# Mutating a nanobody against Francisella HypA

The target is HypA, a hydrogenase maturation factor from Francisella.

Target sequence: MHEFSLCQSVISIAKKAAENNSKKVSKIVVKIGNLAGVDIESFEFWFPVAAKDSVLEQAKLEIIHEQAIAKCKACEHEFELTRLYEQCPNCGSFEKDILKGKDMLVESIVFN

Starting nanobody, numbered sequentially along the chain: EVQLVESGGGLVQAGGSLRLSCVASGISISNDALAWYRQPPGNERDWVATILGIIKLRADSVKGRFTVSRDNAKNTLYLQMNSLEPEDTATYYCWDEDNDIWGQGTLVTVSS

Modelled complex:
Amino acid sequence: MHEFSLCQSVISIAKKAAENNSKKVSKIVVKIGNLAGVDIESFEFWFPVAAKDSVLEQAKLEIIHEQAIAKCKACEHEFELTRLYEQCPNCGSFEKDILKGKDMLVESIVFN
Amino acid sequence: EVQLVESGGGLVQAGGSLRLSCVASGISISNDALAWYRQPPGNERDWVATILGIIKLRADSVKGRFTVSRDNAKNTLYLQMNSLEPEDTATYYCWDEDNDIWGQGTLVTVSS
Repeated sequence: MHEFSLCQSVISIAKKAAENNSKKVSKIVVKIGNLAGVDIESFEFWFPVAAKDSVLEQAKLEIIHEQAIAKCKACEHEFELTRLYEQCPNCGSFEKDILKGKDMLVESIVFN
Repeated sequence: EVQLVESGGGLVQAGGSLRLSCVASGISISNDALAWYRQPPGNERDWVATILGIIKLRADSVKGRFTVSRDNAKNTLYLQMNSLEPEDTATYYCWDEDNDIWGQGTLVTVSS
């Protein structure tokens, strides 16, 4: 299950960040780009299962949605990107740099 | 021979930027958990950032200033360091967690 593996990876990484803290995590904030390839509903479903018996077991999961932004290579227009293959709305070019929205970032970890 | 080689360190004024590179040879790092650590003079090695697939995490001390990234075609891990402060002065190491391989380090000195 792809999203379950993502949950396990997030928890593994969060444990490293919490290494010097003996307290349980009360909240974890994850920023997920709309082009990150993550099914949010599935991620939310699997997160408590993956967090069981860990410092994150009682953690509230908060998800921040991040809108992908591209910069056109031809005309340098910045635009919202919903699908990877969209054209620049200003000039019609398919060549672009994706500035944000392709990643999943652990934004913060809050302890009790 | 399997090795990681850091580069891009140097002397920079406070407020400046540097980009560190970590080039892997003898192995592919594309599927590995990769991290940056730093060792300030006279202190222990501190975790800075980790990347695993689409997942990124940074230490609170560098949040908003440092960005970890990877170029799989070049088999290279990067650390973009912005808004550098004197307390960022350290030898920076890359680490491939899956293979337990460290680079030799690259010295960053931030002057006030």

All structures and binding outcomes described here are computed, and none comes from an experiment.

## Variant 1: Lys56 to Arg

Changing the nanobody's Lys56, in CDR2, to Arg is predicted to be neutral. Both side chains lie against target Asp103 and form a salt bridge with it, and the backbone hydrogen bonds to target Met104 and Val106 persist. The starting design remains the current lead.

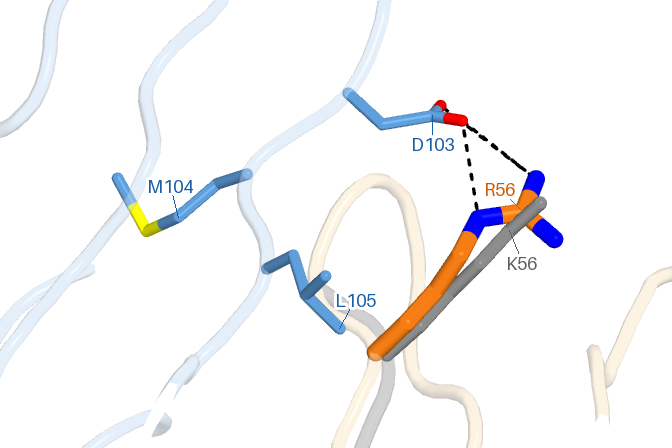
Lys56 to Arg near Asp103, Met104 and Leu105, with the old side chain gray, the new one orange and target residues blue. Each close-up shows one of several predicted models, with close polar atoms joined by dashes; a bond that most other predictions lack is treated as absent in the text.

## Variant 2: Ala33 to Thr, Leu57 to Arg

With Ala33 to Thr in CDR1 and Leu57 to Arg in CDR2, the nanobody is expected to be a much stronger binder. Position 33 makes no lasting target contact before or after. Arg57 keeps leucine's contacts with target Ile13 and Val106 and also reaches Ile109, although the nanobody's Trp47 leaves target Ala17 and its Ile54 leaves Ala36.

Arginine's long hydrocarbon stem can cover nonpolar surface, which may explain the gain, but the two mutations are not separated. Both enter the current lead.

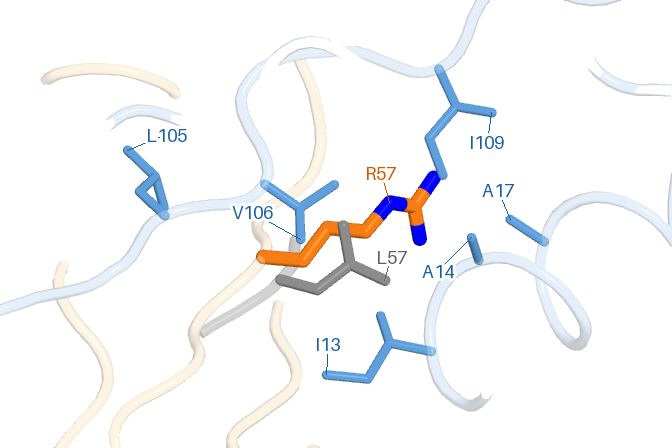
Leu57 to Arg among target Ile13, Val106 and Ile109.

## Variant 3: Leu52 to Ile, Ile55 to Ser

Leu52 to Ile with Ile55 to Ser, both in CDR2, is predicted to be strongly deleterious. Position 52 still touches target Ser9 and Ile13. Ser55, however, trades isoleucine's packing against target Ser9, Val10, Ile13 and Met104 for a hydrogen bond to Ser9. That bond probably cannot repay the lost hydrophobic burial, and the pair is dropped.

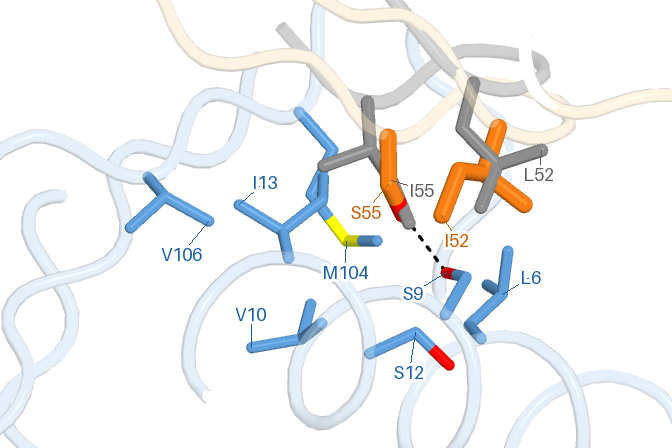
Leu52 to Ile and Ile55 to Ser beside target Ser9, Val10, Ile13 and Met104.

## Variant 4: Arg57 to Glu, Arg58 to Gln

Combining Arg57 to Glu with Arg58 to Gln is expected to give a far weaker binder. Glu57 retains target Ile13 and Val106 but falls short of Ile109, and Gln58 loses arginine's marginal contact with target Leu105. A shorter, acidic side chain plausibly suits the nonpolar patch at 57 poorly, though either mutation could contribute. Neither is kept.

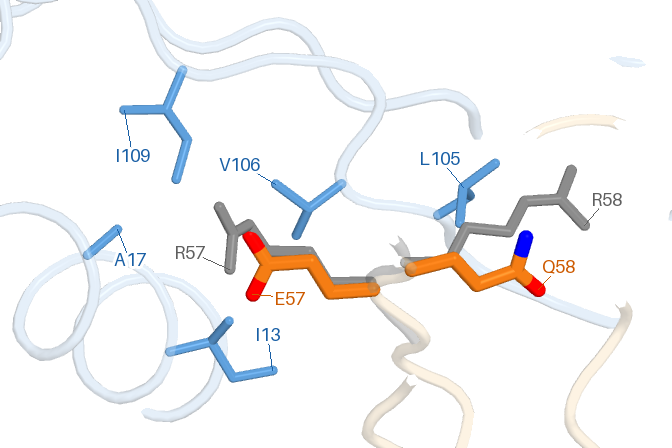
Arg57 to Glu and Arg58 to Gln with target Ile13, Leu105, Val106 and Ile109.

## Variant 5: Ile54 to Val, Arg57 to Val

Valine in place of both Ile54 and Arg57 in CDR2 is predicted to be highly deleterious. Val54 keeps its backbone hydrogen bond to target Met104 but no longer packs against Leu6 or Met104, and Val57 misses target Ile109. Elsewhere, the nanobody's Trp47 regains target Ala17 while its Leu52 leaves Ser9. Valine appears too short at one or both positions, and the current lead stands.

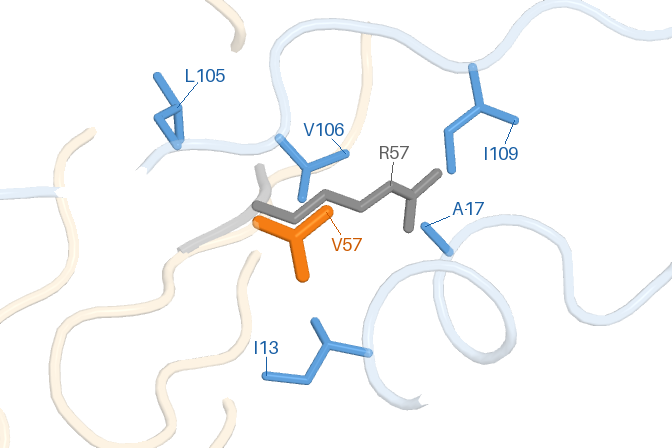
Arg57 to Val facing target Ile13, Val106 and Ile109.

## Variant 6: Ile54 to Trp, Arg57 to Asp

A much weaker binder is expected from Ile54 to Trp with Arg57 to Asp, and both are discarded. The complex cannot be modelled reliably, so the new contacts are unknown. Tryptophan may crowd the space by target Leu6 and Met104, or aspartate may be too short and polar for target Ile13, Val106 and Ile109.

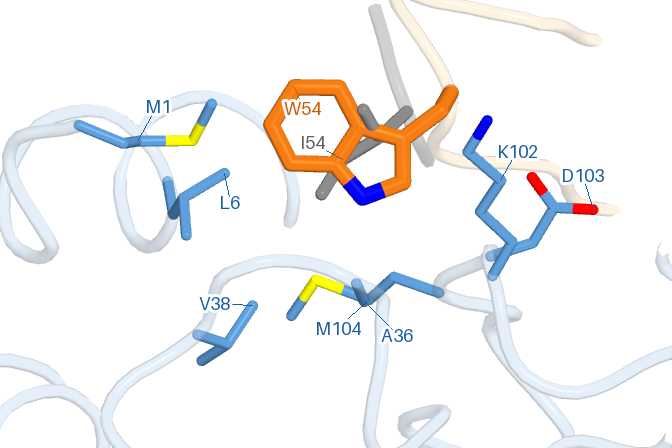
Ile54 to Trp near target Leu6, Ala36 and Met104.

## Variant 7: Leu52 to Asp, Ile55 to Val

Together, Leu52 to Asp and Ile55 to Val are predicted to be neutral. Asp52 exchanges packing against target Ser9 and Ile13 for a hydrogen bond to Ser9. Val55 preserves isoleucine's contacts with target Ser9, Val10, Ile13 and Met104, and the nanobody's Ile54 recovers target Ala36. Position 52 seems to accept polarity, while valine, unlike serine, maintains the nonpolar packing at 55. The current lead is unchanged.

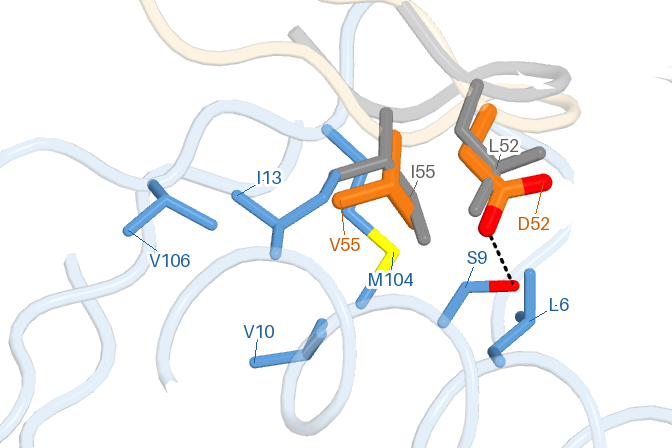
Leu52 to Asp and Ile55 to Val around target Ser9, Val10, Ile13 and Met104.

## Variant 8: Arg58 to Tyr

Arg58 to Tyr, in CDR2, is predicted to be beneficial. Arginine only grazes target Leu105, whereas tyrosine settles against it. A flat aromatic ring probably covers this leucine better than a flexible, charged chain does. The gain belongs to this mutation alone, and Tyr58 joins the current lead.

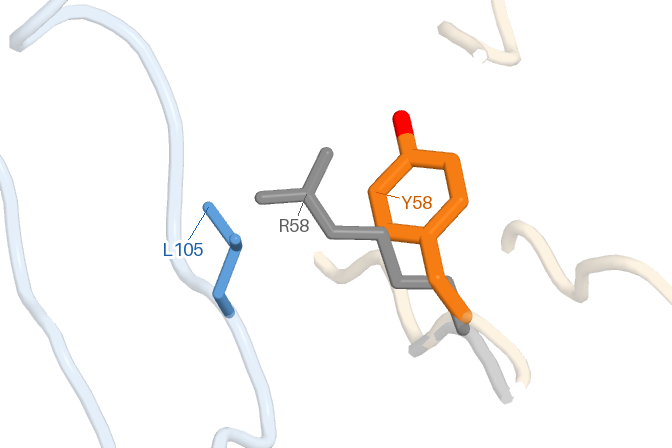
Arg58 to Tyr beside target Leu105.

## Variant 9: Thr50 to Ser, Ile54 to Arg

The variant carrying Thr50 to Ser and Ile54 to Arg, both in CDR2, is expected to be a far weaker binder. Position 50 only brushes target Ile13 either way. Arg54 forms hydrogen bonds to target His2 and the Ala36 backbone, but gives up packing with Leu6 and Met104 and the backbone bond to Met104. Those losses are the likelier cause, and the pair is set aside.

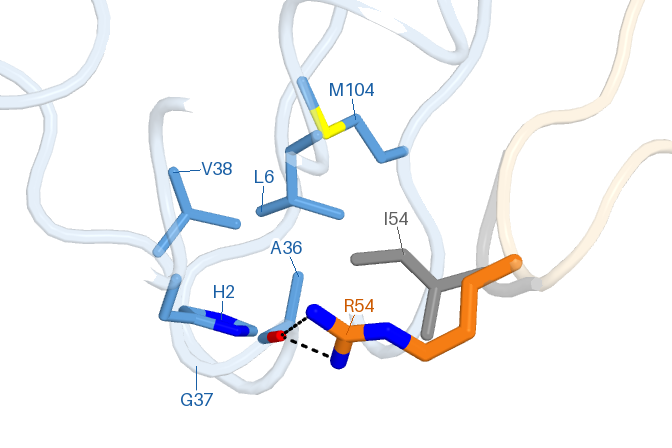
Ile54 to Arg among target His2, Leu6, Ala36 and Met104.

## Variant 10: Lys56 to Arg

Tried on the current lead, Lys56 to Arg is again predicted to be neutral. Arginine reproduces the salt bridge to target Asp103 and the backbone bonds to Met104 and Val106. A salt bridge between the nanobody's CDR3 residue Glu97 and target Lys16 disappears at no evident cost. Lys56 stays.

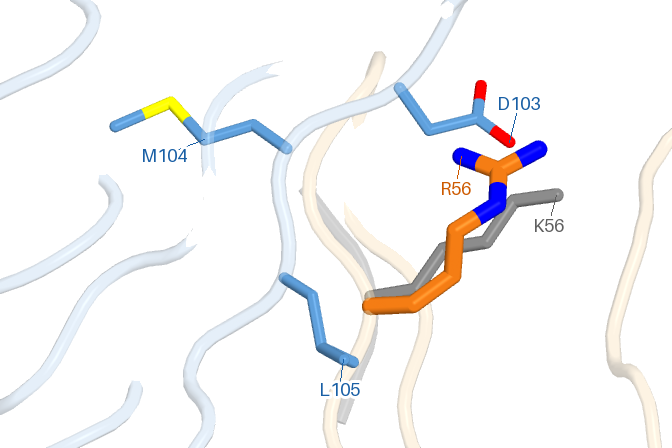
Lys56 to Arg alongside target Asp103, Met104 and Leu105.

## Variant 11: Leu52 to His, Arg57 to Met

Leu52 to His with Arg57 to Met is expected to yield a stronger binder. His52 touches target Ser9, as leucine does, and adds a hydrogen bond to it. Met57 holds target Ile13, Val106 and Ile109 and adds Ala17. The nanobody's Trp47 and Thr50 now pack against target Ala17 and Ile13, respectively, while its Glu97 loses Lys16.

Methionine offers reach without charge, which plausibly suits this nonpolar patch, although the credit cannot be divided. Both mutations pass into the current lead.

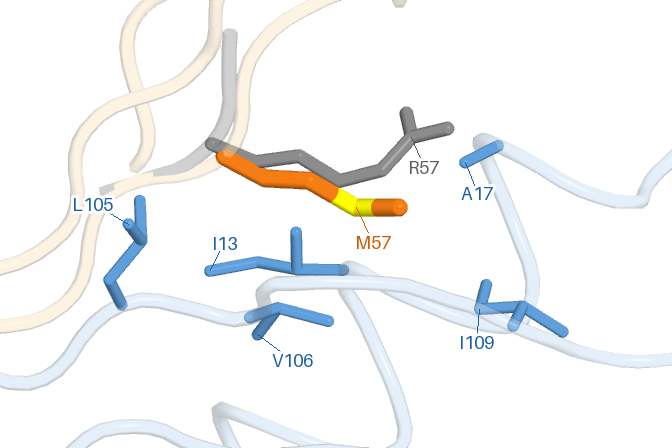
Arg57 to Met amid target Ile13, Ala17, Val106 and Ile109.

## Variant 12: Ile54 to Thr, Lys56 to Tyr

Pairing Ile54 to Thr with Lys56 to Tyr is predicted to be strongly deleterious. Both positions keep their backbone hydrogen bonds, but Thr54 loses packing with target Leu6, Ala36 and Met104, and Tyr56 touches target Asp103 without a salt bridge. The nanobody's Ile55 also leaves target Leu6, while its His52 gains Ile13. The lost packing at 54 echoes variant 5 and may be the main cost. Neither mutation is retained.

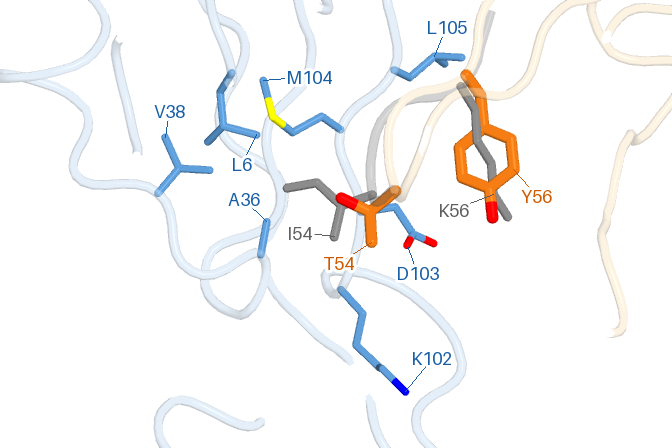
Ile54 to Thr and Lys56 to Tyr near target Leu6, Ala36, Asp103 and Met104.

## Variant 13: Lys56 to Val, Tyr58 to Leu

Lys56 to Val plus Tyr58 to Leu is expected to make a much weaker binder. Val56 keeps the backbone bonds but shifts from target Asp103 to Leu105, which Leu58 scarcely reaches. The nanobody also loses the hydrogen bond from His52 to target Ser9 and the contact of Trp95, in CDR3, with target Lys16. Removing the ring at 58 probably accounts for part of the decline, and the current lead is kept.

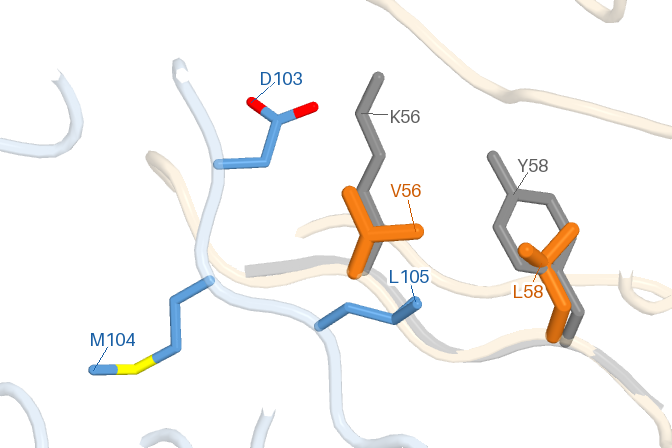
Lys56 to Val and Tyr58 to Leu beside target Asp103 and Leu105.

## Variant 14: Lys56 to Asn, Met57 to Leu

The prediction for Lys56 to Asn with Met57 to Leu is strongly deleterious, so both are rejected. No dependable binding arrangement emerges to explain it. Leucine at 57 misses target Ile109 in the starting design and may do so here, but asparagine could equally be responsible.

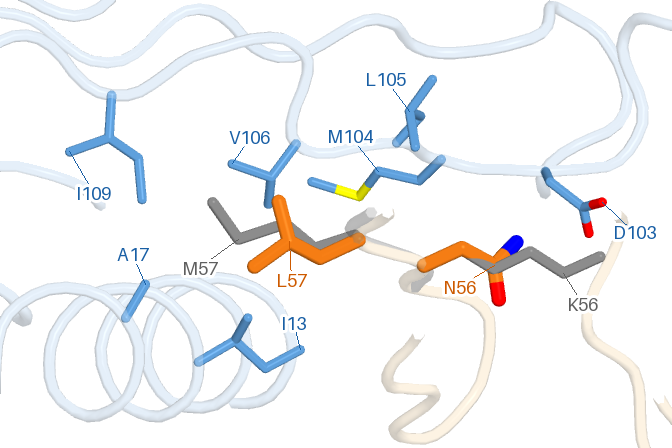
Lys56 to Asn and Met57 to Leu with target Ile13, Asp103, Val106 and Ile109.

## Variant 15: Lys56 to Leu

On its own, Lys56 to Leu is predicted to be neutral. Leucine cannot form the salt bridge, yet it still rests against target Asp103 and keeps the backbone bonds to Met104 and Val106. The charge therefore seems dispensable, and its removal alone is unlikely to explain variants 12 to 14. The current lead retains lysine.

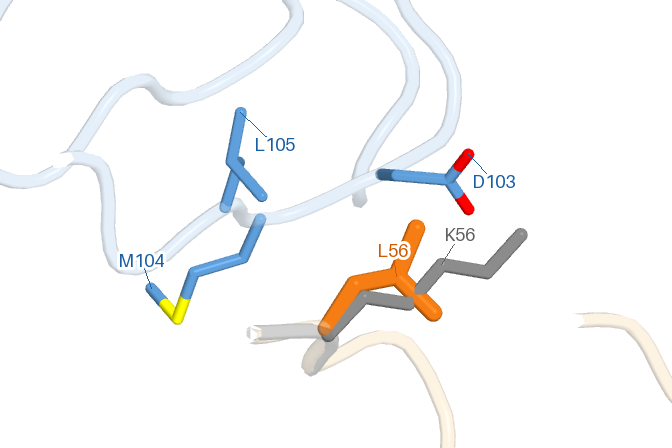
Lys56 to Leu next to target Asp103, Met104 and Leu105.

## Variant 16: Ile55 to Leu

Ile55 to Leu is expected to produce a weaker binder and is not adopted. Leucine still meets target Ser9, Val10, Ile13 and Met104, but both it and the nanobody's Ile54 lose target Leu6. Isoleucine and valine branch at the beta carbon, whereas leucine branches farther out, suggesting that shape matters here as well as hydrophobicity.

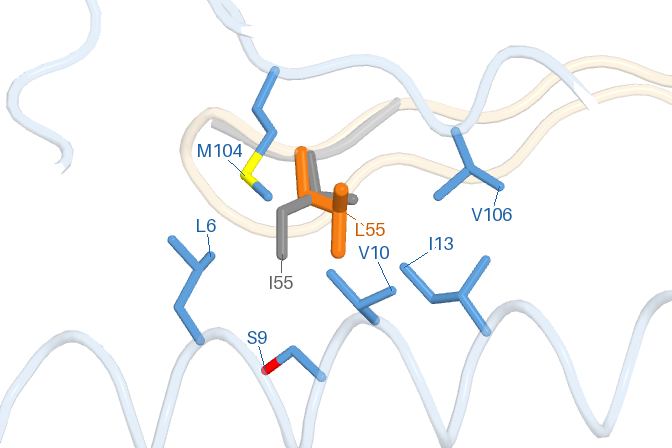
Ile55 to Leu among target Leu6, Ser9, Val10, Ile13 and Met104.

## Variant 17: Ile54 to Leu

Ile54 to Leu is predicted to be highly deleterious. Leucine keeps the packing and backbone bond with target Met104, but contacts Asp103 instead of Leu6 and Ala36. The nanobody's Ile55 loses target Leu6 too. Since the two side chains are isomers, this site appears to select for isoleucine's shape, and Ile54 stays.

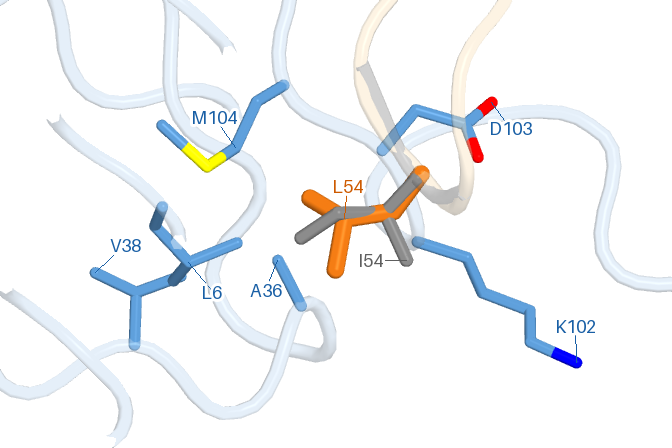
Ile54 to Leu near target Leu6, Ala36, Asp103 and Met104.

## Variant 18: His52 to Asn

Replacing His52 with Asn is predicted to be neutral. Asparagine loses the hydrogen bond to target Ser9 and only skims Ser9 and Ile13. That bond thus seems to contribute little, which points indirectly to Met57 as the source of the gain in variant 11. His52 remains in the current lead.

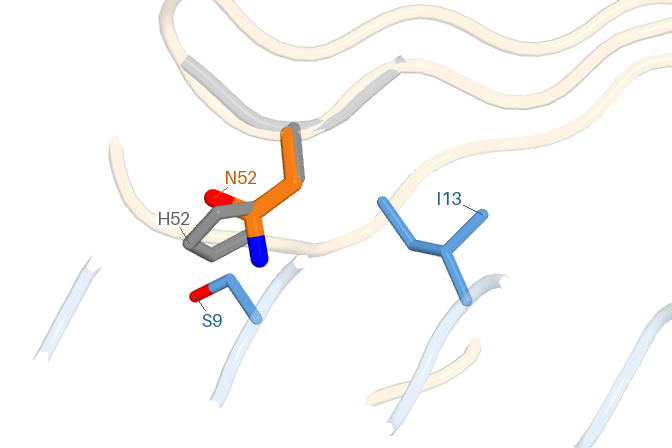
His52 to Asn beside target Ser9 and Ile13.

## Variant 19: Ile55 to Phe, Lys56 to Glu

With Ile55 to Phe and Lys56 to Glu, the nanobody is expected to be a far weaker binder. Its placement on the target is too uncertain to assign contacts. Phenylalanine may overfill the site between target Val10 and Met104, and glutamate may be repelled by target Asp103. Neither is carried forward.

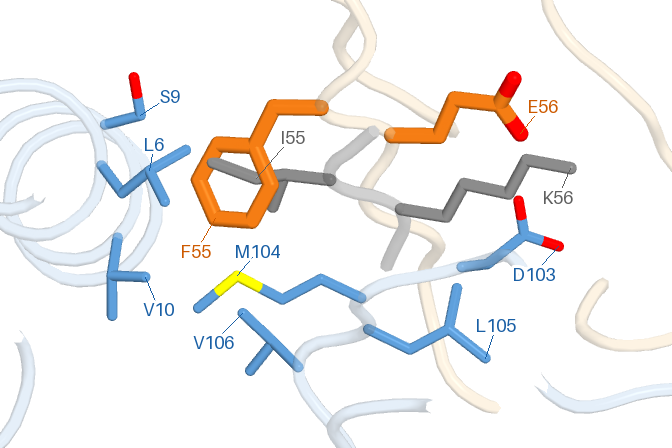
Ile55 to Phe and Lys56 to Glu near target Val10, Asp103 and Met104.

## The final design and what HypA favors

The best design is variant 11, which differs from the start by Ala33 to Thr, Leu52 to His, Leu57 to Met and Arg58 to Tyr. It is expected to be a much stronger binder than the starting nanobody, and its interface is modelled with confidence.

Final sequence: EVQLVESGGGLVQAGGSLRLSCVASGISISNDTLAWYRQPPGNERDWVATIHGIIKMYADSVKGRFTVSRDNAKNTLYLQMNSLEPEDTATYYCWDEDNDIWGQGTLVTVSS

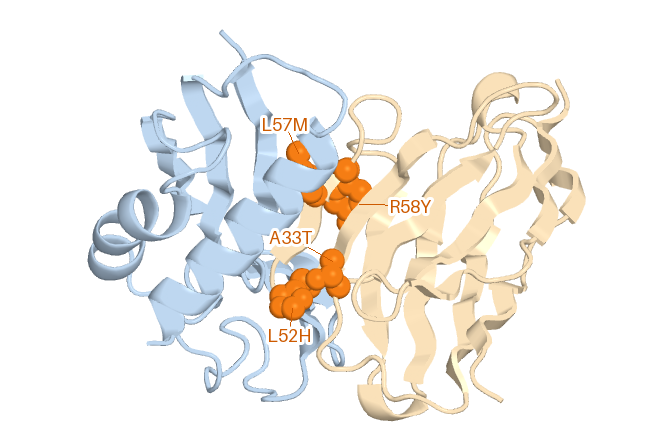
The final complex, with HypA pale blue, the nanobody pale orange and side chains that differ from the start as orange spheres.

The predictions favor a CDR2 that hydrogen bonds through the backbone at positions 54 and 56 to the target strand at Met104 and Val106, while filling the nonpolar surface between that strand and the helix bearing Leu6, Val10 and Ile13.

On the nanobody, position 54 favors isoleucine, packed against target Leu6, Ala36 and Met104. Position 55 favors a beta-branched hydrophobic residue, isoleucine or perhaps valine. Position 57 appears to need enough length to reach target Ile109, as methionine and arginine do, and position 58 favors tyrosine over target Leu105. Positions 52 and 56 are more tolerant: 52 accepts histidine or asparagine, and 56 accepts lysine, arginine or leucine.

The predictions argue against leucine at 54 or 55 and, less directly because the mutations are paired, against polar or aromatic residues there and short or acidic ones at 57. Above all, they disfavor trading well-fitted nonpolar packing for a side-chain hydrogen bond at 54 or 55.